A binder at this site had to cover hydrophobic side chains on neighbouring helices while accommodating the arginine and glutamine beside them. The target was a helix-turn-helix transcriptional regulator from Actinocrinis, and the binder was a nanobody. All structures and effects on binding were computed, and none was measured.

Target: MSSSADDSGSREGAAAHRLGAALRLRRLEMGLSQRQLARLIGLSAHSNLGDYERGQRIPPGDIVVACEQLLSVEPDYLQALRREALSERARRLCSIYDTAARPAIRRSPD

Starting nanobody: QVQLVESGGGLVQPGRSLRLSCAASGYTGRIYYAAWYRQAPGKQRELVASIIVDGSTEYADSVKGRFTISRDNGKNTVYLQMNSLKPEDTAVYYCNVNLGRYWGQGTQVTVSS

Modelled complex:
């Protein structure tokens, strides 16, 4: 199990940042604080809306659906950005494996 | 298409009660926020009551203790119980779901002797 000893959401790319910017813009247009939005969508006090808005983490799909319902956005707009952000991450991870693949550094599956 | 269908308005004497209903016809999603607003002639629309997904409620000061918002998630329906009605409560009452994503067309409440 690869714990998140890897770095923060700064590893995410442009689509994750576009998704975060869209979330932030729409929240501010509705006059909501991050805490208010988290409460409306049923997130716990440990919500990481700030990380989502800065593009440091990709929000879960159910969070994006809730935001689409509350933030007056076109259907599927935020979900499409999320799909793009996930695709971006997958391509980046694949590129890292291709350039860093060496047998001595592979983790044993145990 | 989603339509909010309001009912329960009417003309009543002061001190009486009315119960407004708002059914979200054609909506299959989750109601994260529901509210009742009202607008009296010549005045701005004002929030009367709101309820969010965790069950927490807020009320305008002018209706606290007299009005109760509630919901029935199984029927996607929102209610406003209005007790001890006053002439100042006379207005068109509007249902709002998910922070303005959906609005009803309004139901008239008139409190007059």
């Amino acid at each position: 199990m690869s714990s998140s000893a890897d770095d923060s959401g700064s590893r995410e790319g442009a689509a994750a940042h576009r998704l975060g910017a869209a979330l932030r813009l729409r929240r501010l247009e509705m006059g909501l604080s991050q805490r208010q939005l988290a409460r409306l969508i049923g997130l716990s006090a440990h919500s990481n809306l700030g990380d989502y808005e800065r593009g440091q983490r990709i929000p879960p799909g159910d969070i994006v659906v809730a935001c689409e319902q509350l933030l007056s956005v076109e259907p599927d707009y935020l979900q499409a950005l999320r799909r793009e952000a996930l695709s971006e991450r997958a391509r980046r991870l694949c590129s890292i494996y291709d350039t860093a693949a060496r047998p001595a550094i592979r983790r044993s599956p145990d | 298409q989603v339509q909010l269908v309001e009912s329960g308005g009417g003309l009543v004497q002061p001190g009486r009660s009315l119960r407004l209903s708002c059914a979200a016809s054609g909506y299959t999603g989750r109601i994260y926020y529901a509210a009742w607003y009202r607008q009296a002639p010549g005045k701005q629309r004002e929030l009367v009551a709101s309820i969010i997904v965790d069950g927490s409620t807020e009320y305008a000061d002018s209706v606290k203790g007299r009005f109760t918002i509630s919901r029935d998630n199984g029927k996607n329906t929102v209610y406003l119980q209005m007790n001890s009605l006053k002439p100042e409560d006379t207005a068109v009452y509007y249902c709002n779901v998910n922070l303005g994503r959906y609005w009803g067309q309004g139901t008239q409440v008139t409190v007059s002797s």

Numbering ran sequentially along each chain, without an antibody scheme. Initially, CDR1 lay against target L40, A66, Q69 and L70, CDR2 against R39 and L40, and CDR3 against M30, Q69, L70 and V73. Each mutant was made from and compared with the best design so far, called the reference.

## Y32Q and D54E

With Y32Q and D54E, the complex was predicted to be far less stable. Binder Y32 had rested on target A66, Q69 and L70, and D54 had formed a salt bridge with target R39. The mutant could not be placed reliably. Losing the aromatic ring was a plausible cause, but the mutations were not separated.

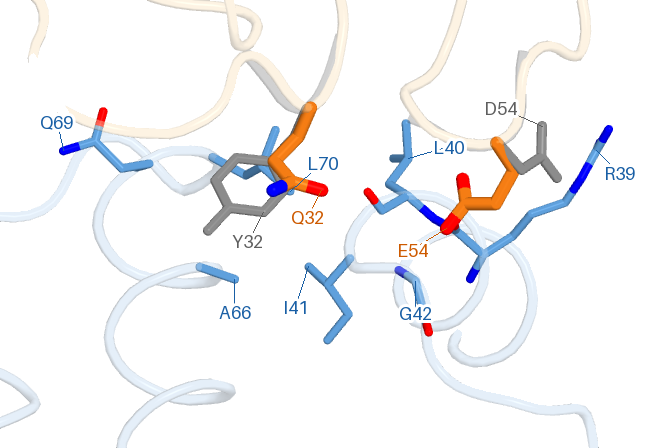
Y32Q and D54E overlaid on the reference pose, with old side chains gray, new ones orange and target residues, including R39, A66, Q69 and L70, blue. Each close-up shows one of several predicted models, with close polar atoms joined by dashes; the text follows the consensus of the predictions, so the two can differ.

## L99P

L99P was evaluated, and the prediction was strongly unfavorable. The leucine had sat against target M30 and L70, and no dependable binding mode remained. Proline probably removed hydrophobic reach and may also have distorted CDR3.

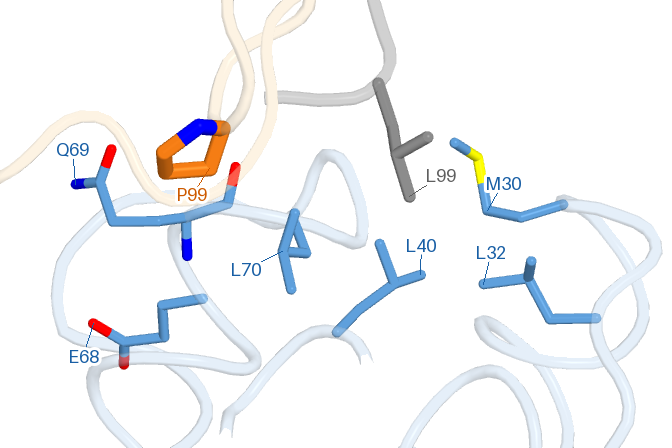
L99P overlaid on the reference pose near target M30, L40 and L70.

## L99V and R101L

The predicted affinity with L99V and R101L trailed the reference's by far. Binder R101 had touched target Q69 and hydrogen-bonded to the V73 backbone, a bond unavailable to a leucine side chain. Valine may also have fallen short of target M30 and L70. The mutant's placement was too uncertain to tell.

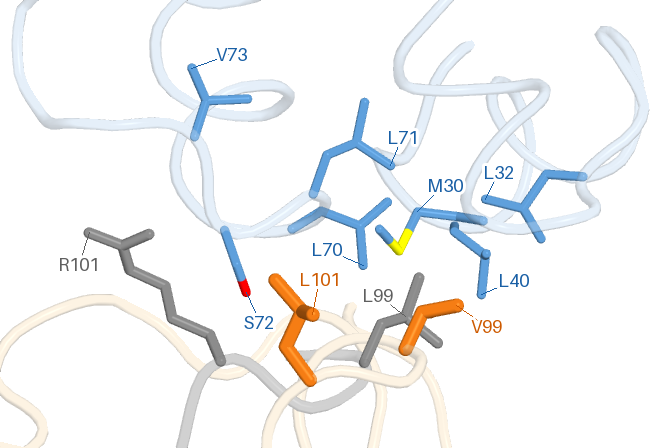
L99V and R101L near target M30, L70 and V73.

## R101S

After R101S, the binder was expected to hold the target more tightly, and this mutant became the reference. Serine traded arginine's contacts for a hydrogen bond to target S72. Meanwhile, target Q69 lost its hydrogen bond to binder Y27 and gained one to the backbone of binder R30. The smaller side chain may have let the loops settle differently.

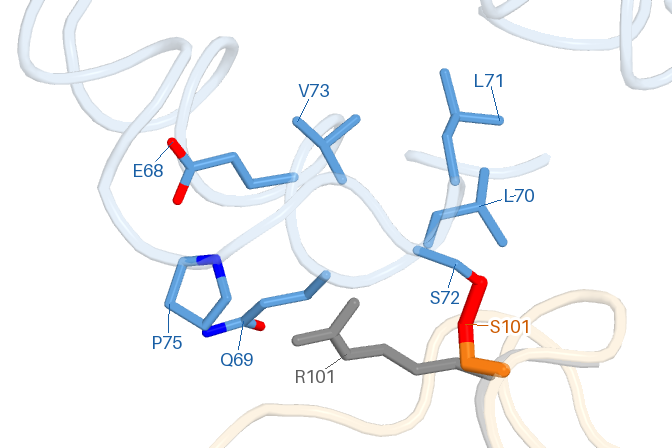
R101S near target Q69, S72 and V73.

## I52V and L99N

Owing to I52V and L99N, the modelled complex weakened greatly and had no clear arrangement. Binder I52 had leaned on target R39 and L40. Valine shortened that side chain, while asparagine put a polar amide where leucine had met target M30 and L70, probably a poor match for that oily surface.

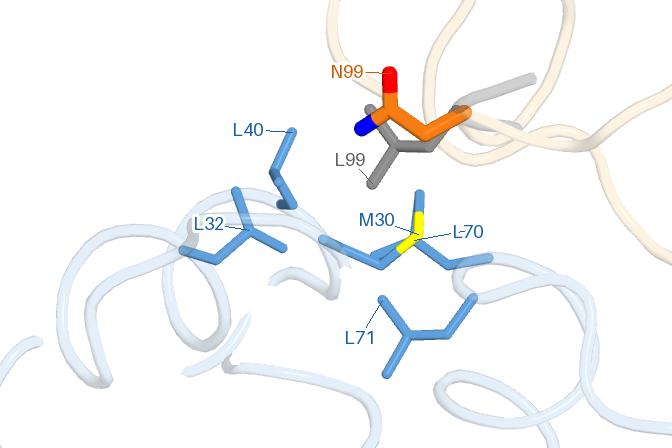
L99N overlaid on the reference pose near target M30 and L70.

## Y32T and S56A

For Y32T with S56A, the predicted call was sharply reduced binding. Binder Y32 had covered target I41, A66, Q69 and L70, whereas S56 had only grazed target R39. The lost ring was therefore the likelier cause, although the new contacts could not be established.

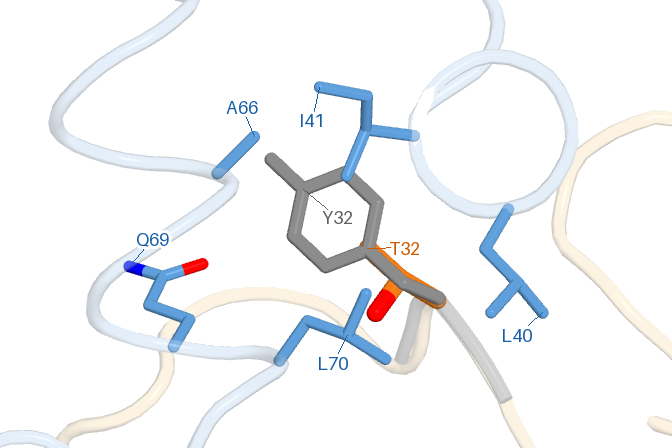
Y32T overlaid on the reference pose near target I41, A66, Q69 and L70.

## N98D

Once the binder acquired N98D, the computed complex was much less stable, with no trustworthy geometry. The asparagine had contacted target Q69 and L70 and hydrogen-bonded to the Q69 backbone. Aspartate has a similar shape but cannot donate that kind of bond, and burying its charge may have been costly.

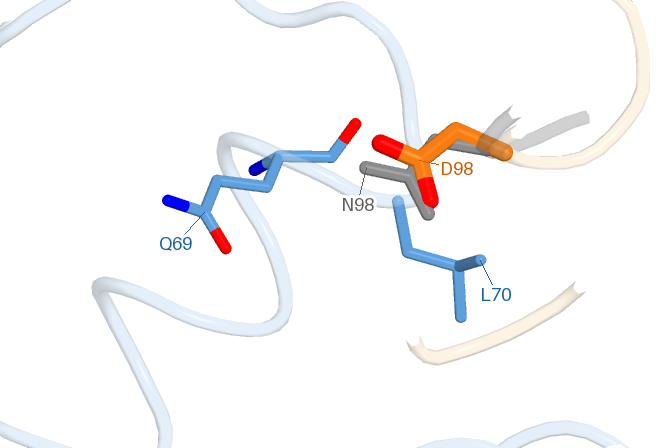
N98D near target Q69 and L70.

## I52V

I52V was assessed alone, and the prediction was unfavorable. Valine kept the contact with target L40 but no longer reached R39, and binder S101 lost its bond to target S72. This milder setback suggested that L99N had contributed substantially to the earlier pair's decline.

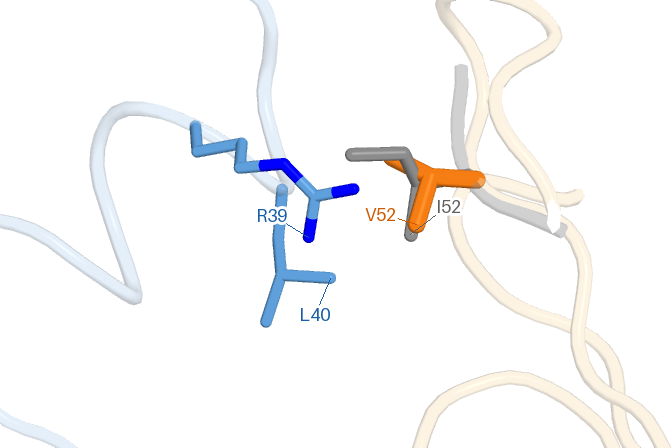
I52V near target R39 and L40.

## R30A

The affinity predicted for R30A fell far below the reference's, and the binder's position became uncertain. Binder R30 had bonded to target Q69 through its backbone, which alanine retains, so the contacts did not explain the result.

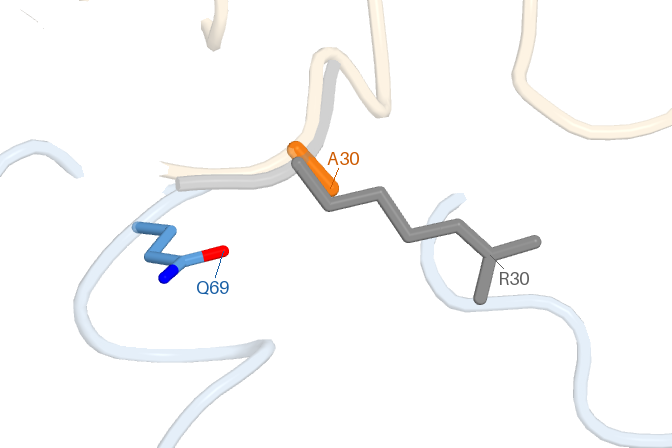
R30A near target Q69.

## I52Y and S101R

After I52Y and S101R, the binder was predicted to grip more tightly, and both were carried forward. Y52 lay against target R39 and L40, as isoleucine had. The restored R101 exchanged the bond to target S72 for its original Q69 and V73 contacts. Binder R30 and N98 lost their hydrogen bonds to target Q69, and binder V53 its packing against target I41.

This mutant differed from the start only by I52Y, which isolated tyrosine as the gain over that design. Its broad ring may have covered the arginine stem and leucine better.

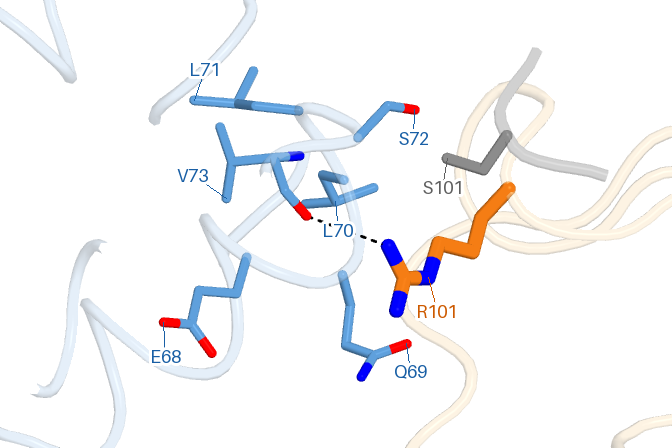
S101R near target Q69, S72 and V73.

## G29H

With G29H, the modelled complex strengthened, giving a new reference. Glycine had made no lasting contact, whereas histidine rested against target Q69. The added surface apparently outweighed the loss of binder R101's bond to the target V73 backbone.

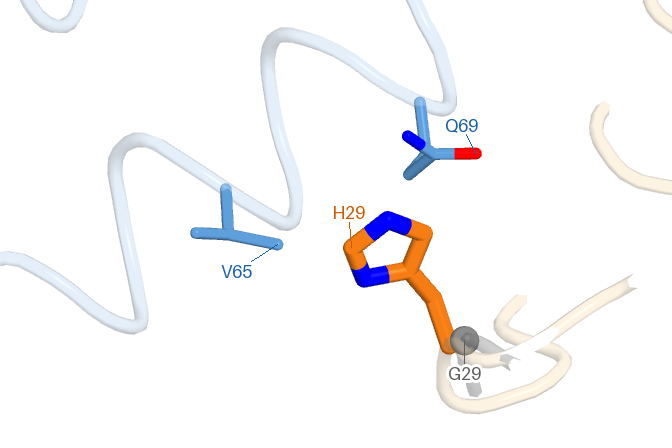
G29H near target V65 and Q69.

## Y33Q and E58N

The predicted call on Y33Q with E58N was greatly reduced binding. Binder Y33 had pressed on target L40, and E58 had formed a salt bridge with target R39. No credible pose emerged, and losing either the ring or the charge could have been responsible.

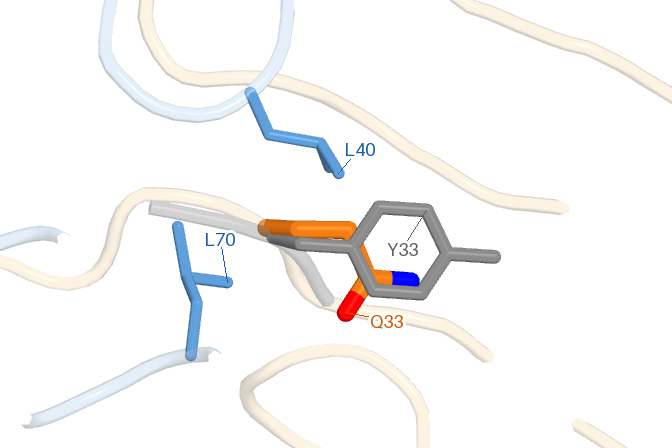
Y33Q overlaid on the reference pose near target L40 and L70.

## Y27K and V53T

Given Y27K and V53T, the complex was expected to be less stable. K27 lost tyrosine's faint contact with target Q69. T53 bonded to the target L40 backbone and met I41 and G42, which valine had only brushed. That gain apparently did not offset the losses, which included binder N98's packing on target Q69 and R101's bond to the target E68 backbone.

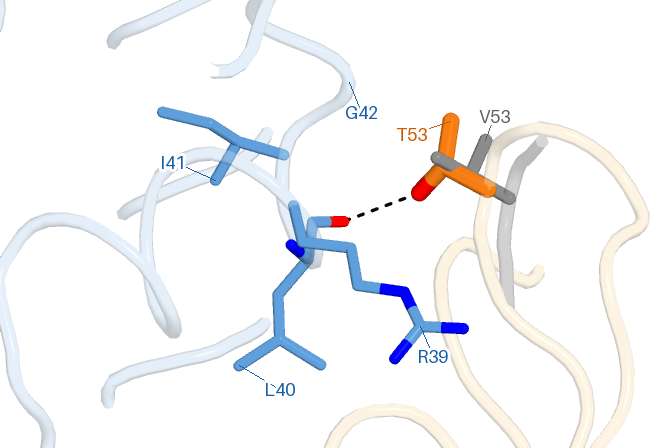
V53T near target L40, I41 and G42.

## S56E

S56E was evaluated, and the computed effect was unfavorable. A salt bridge replaced serine's hydrogen bond to target R39, and binder Y102 gained a bond to target Q69. These contacts did not explain the decline. Binder E58 already paired with R39 in the reference, so another acid may not have repaid the cost of shedding water.

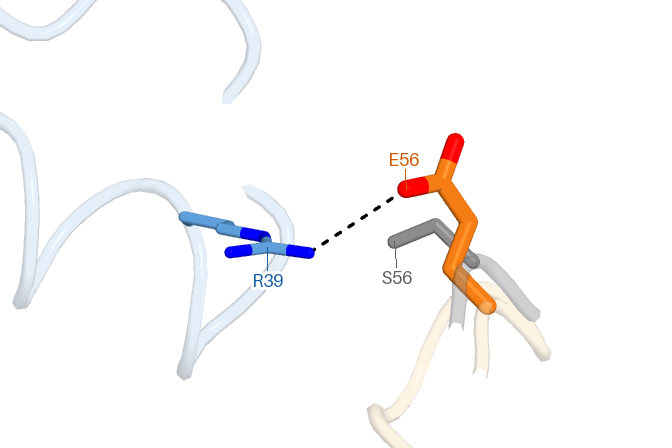
S56E near target R39.

## T28I and S56E

The predicted affinity with T28I and S56E lagged far behind the reference's. I28 skimmed target Q69, where threonine had made no steady contact, and E56 hardly reached target R39. Binder N98 gained a bond to Q69, but binder H29 lost its packing there. Because S56E alone cost less, T28I probably added to the damage, perhaps by shifting CDR1.

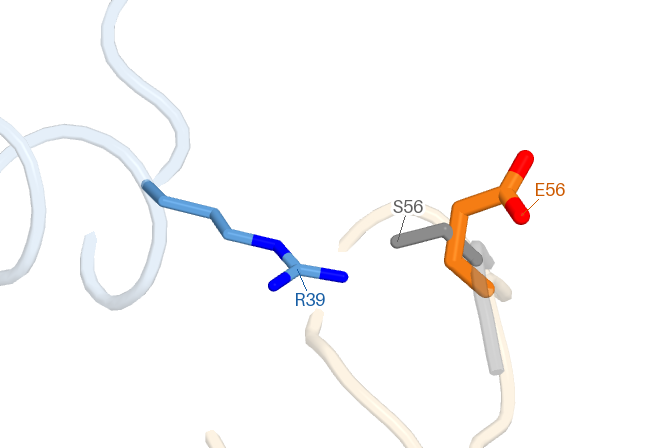
S56E in the double mutant, near target R39.

## R101N

After R101N, the binder was predicted to hold on more loosely. Arginine had bonded to the target E68 backbone, while asparagine found no steady partner. Binder H29 gained a bond to target Q69, but N98 and L99 lost packing on target Q69 and L40, respectively. Shortness alone was an unlikely explanation, since serine had helped in an earlier background.

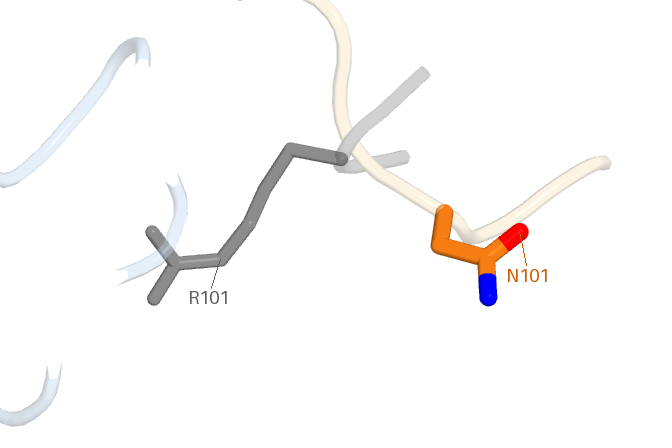
R101N, with the reference binder overlaid on the new pose and no target residue near enough to draw.

## Y32V and Y52L

Owing to Y32V and Y52L, the computed complex weakened severely and lacked a reliable pose. The tyrosines had covered target A66, Q69 and L70 on one side and R39 and L40 on the other. Hydrophobic character alone seemed insufficient at one or both positions.

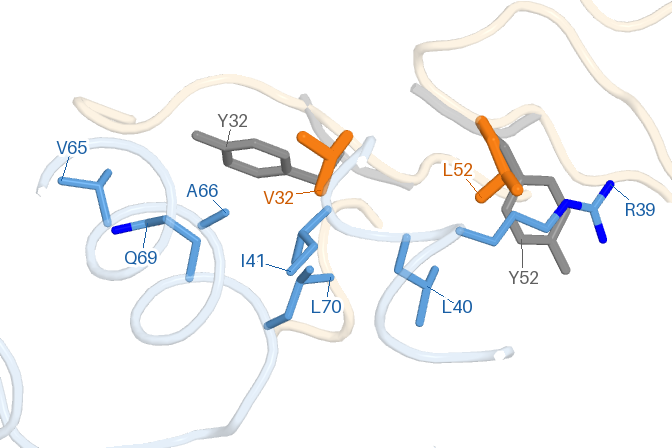
Y32V and Y52L overlaid on the reference pose near target R39, L40, A66, Q69 and L70.

## Y32N and Y102F

For Y32N with Y102F, the prediction was much reduced binding. N32 kept target L70 and bonded to the L40 backbone but gave up A66 and Q69. F102 grazed target Q69 as tyrosine had, and binder Y27 gained packing there. The new contacts seemed a poor substitute for the ring at binder position 32.

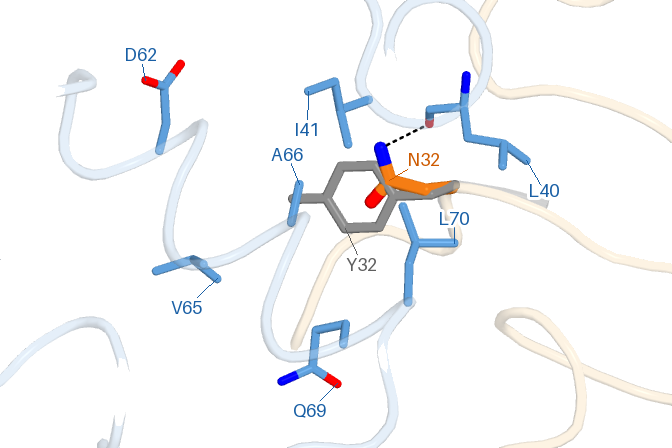
Y32N near target L40, A66, Q69 and L70.

## R101T and Y102T

With R101T and Y102T, the complex was predicted to be far less stable. Neither threonine engaged the target steadily, so the bond to its E68 backbone and the light touch on Q69 disappeared. Binder N98 and L99 again lost packing on target Q69 and L40, suggesting that this end of CDR3 helped position the rest.

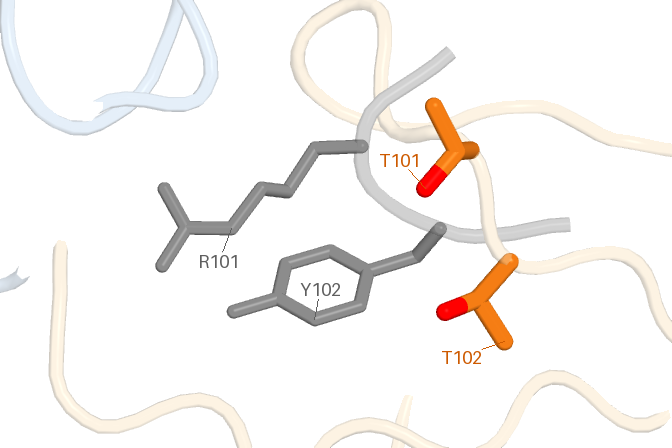
R101T and Y102T, with the reference binder overlaid on the new pose and no target residue near enough to draw.

## The design and the site

The best design carried G29H and I52Y, with position 101 back at arginine. Its predicted binding was far better than the start's, although confidence in the modelled interface was only moderate.

Final nanobody: QVQLVESGGGLVQPGRSLRLSCAASGYTHRIYYAAWYRQAPGKQRELVASIYVDGSTEYADSVKGRFTISRDNGKNTVYLQMNSLKPEDTAVYYCNVNLGRYWGQGTQVTVSS

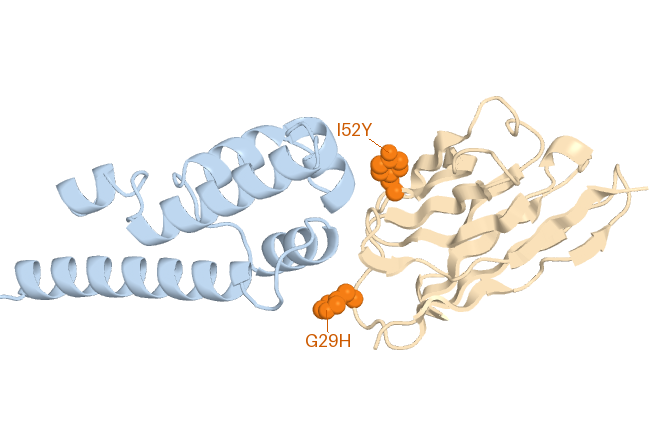
The final complex, with the target pale blue, the binder pale orange and the G29H and I52Y side chains as orange spheres.

The predictions favored broad side chains over the target's helices: binder Y32 on target A66, Q69 and L70, Y33 on L40, and Y52 on R39 and L40. In CDR3, they favored leucine at 99 against target M30, L40 and L70, and a neutral amide at 98 against Q69 and L70. Around this core, binder H29 covered target Q69, S56 and E58 gave target R39 a hydroxyl and a counter-charge, and R101 reached the target E68 backbone. Support for Y32, Y33 and E58 came only from paired mutations.

The predictions argued against shrinking the tyrosines, replacing binder L99 or R30, and adding acids at 56 or 98. A new hydrogen bond or salt bridge did not ensure better predicted binding, particularly when existing packing was lost.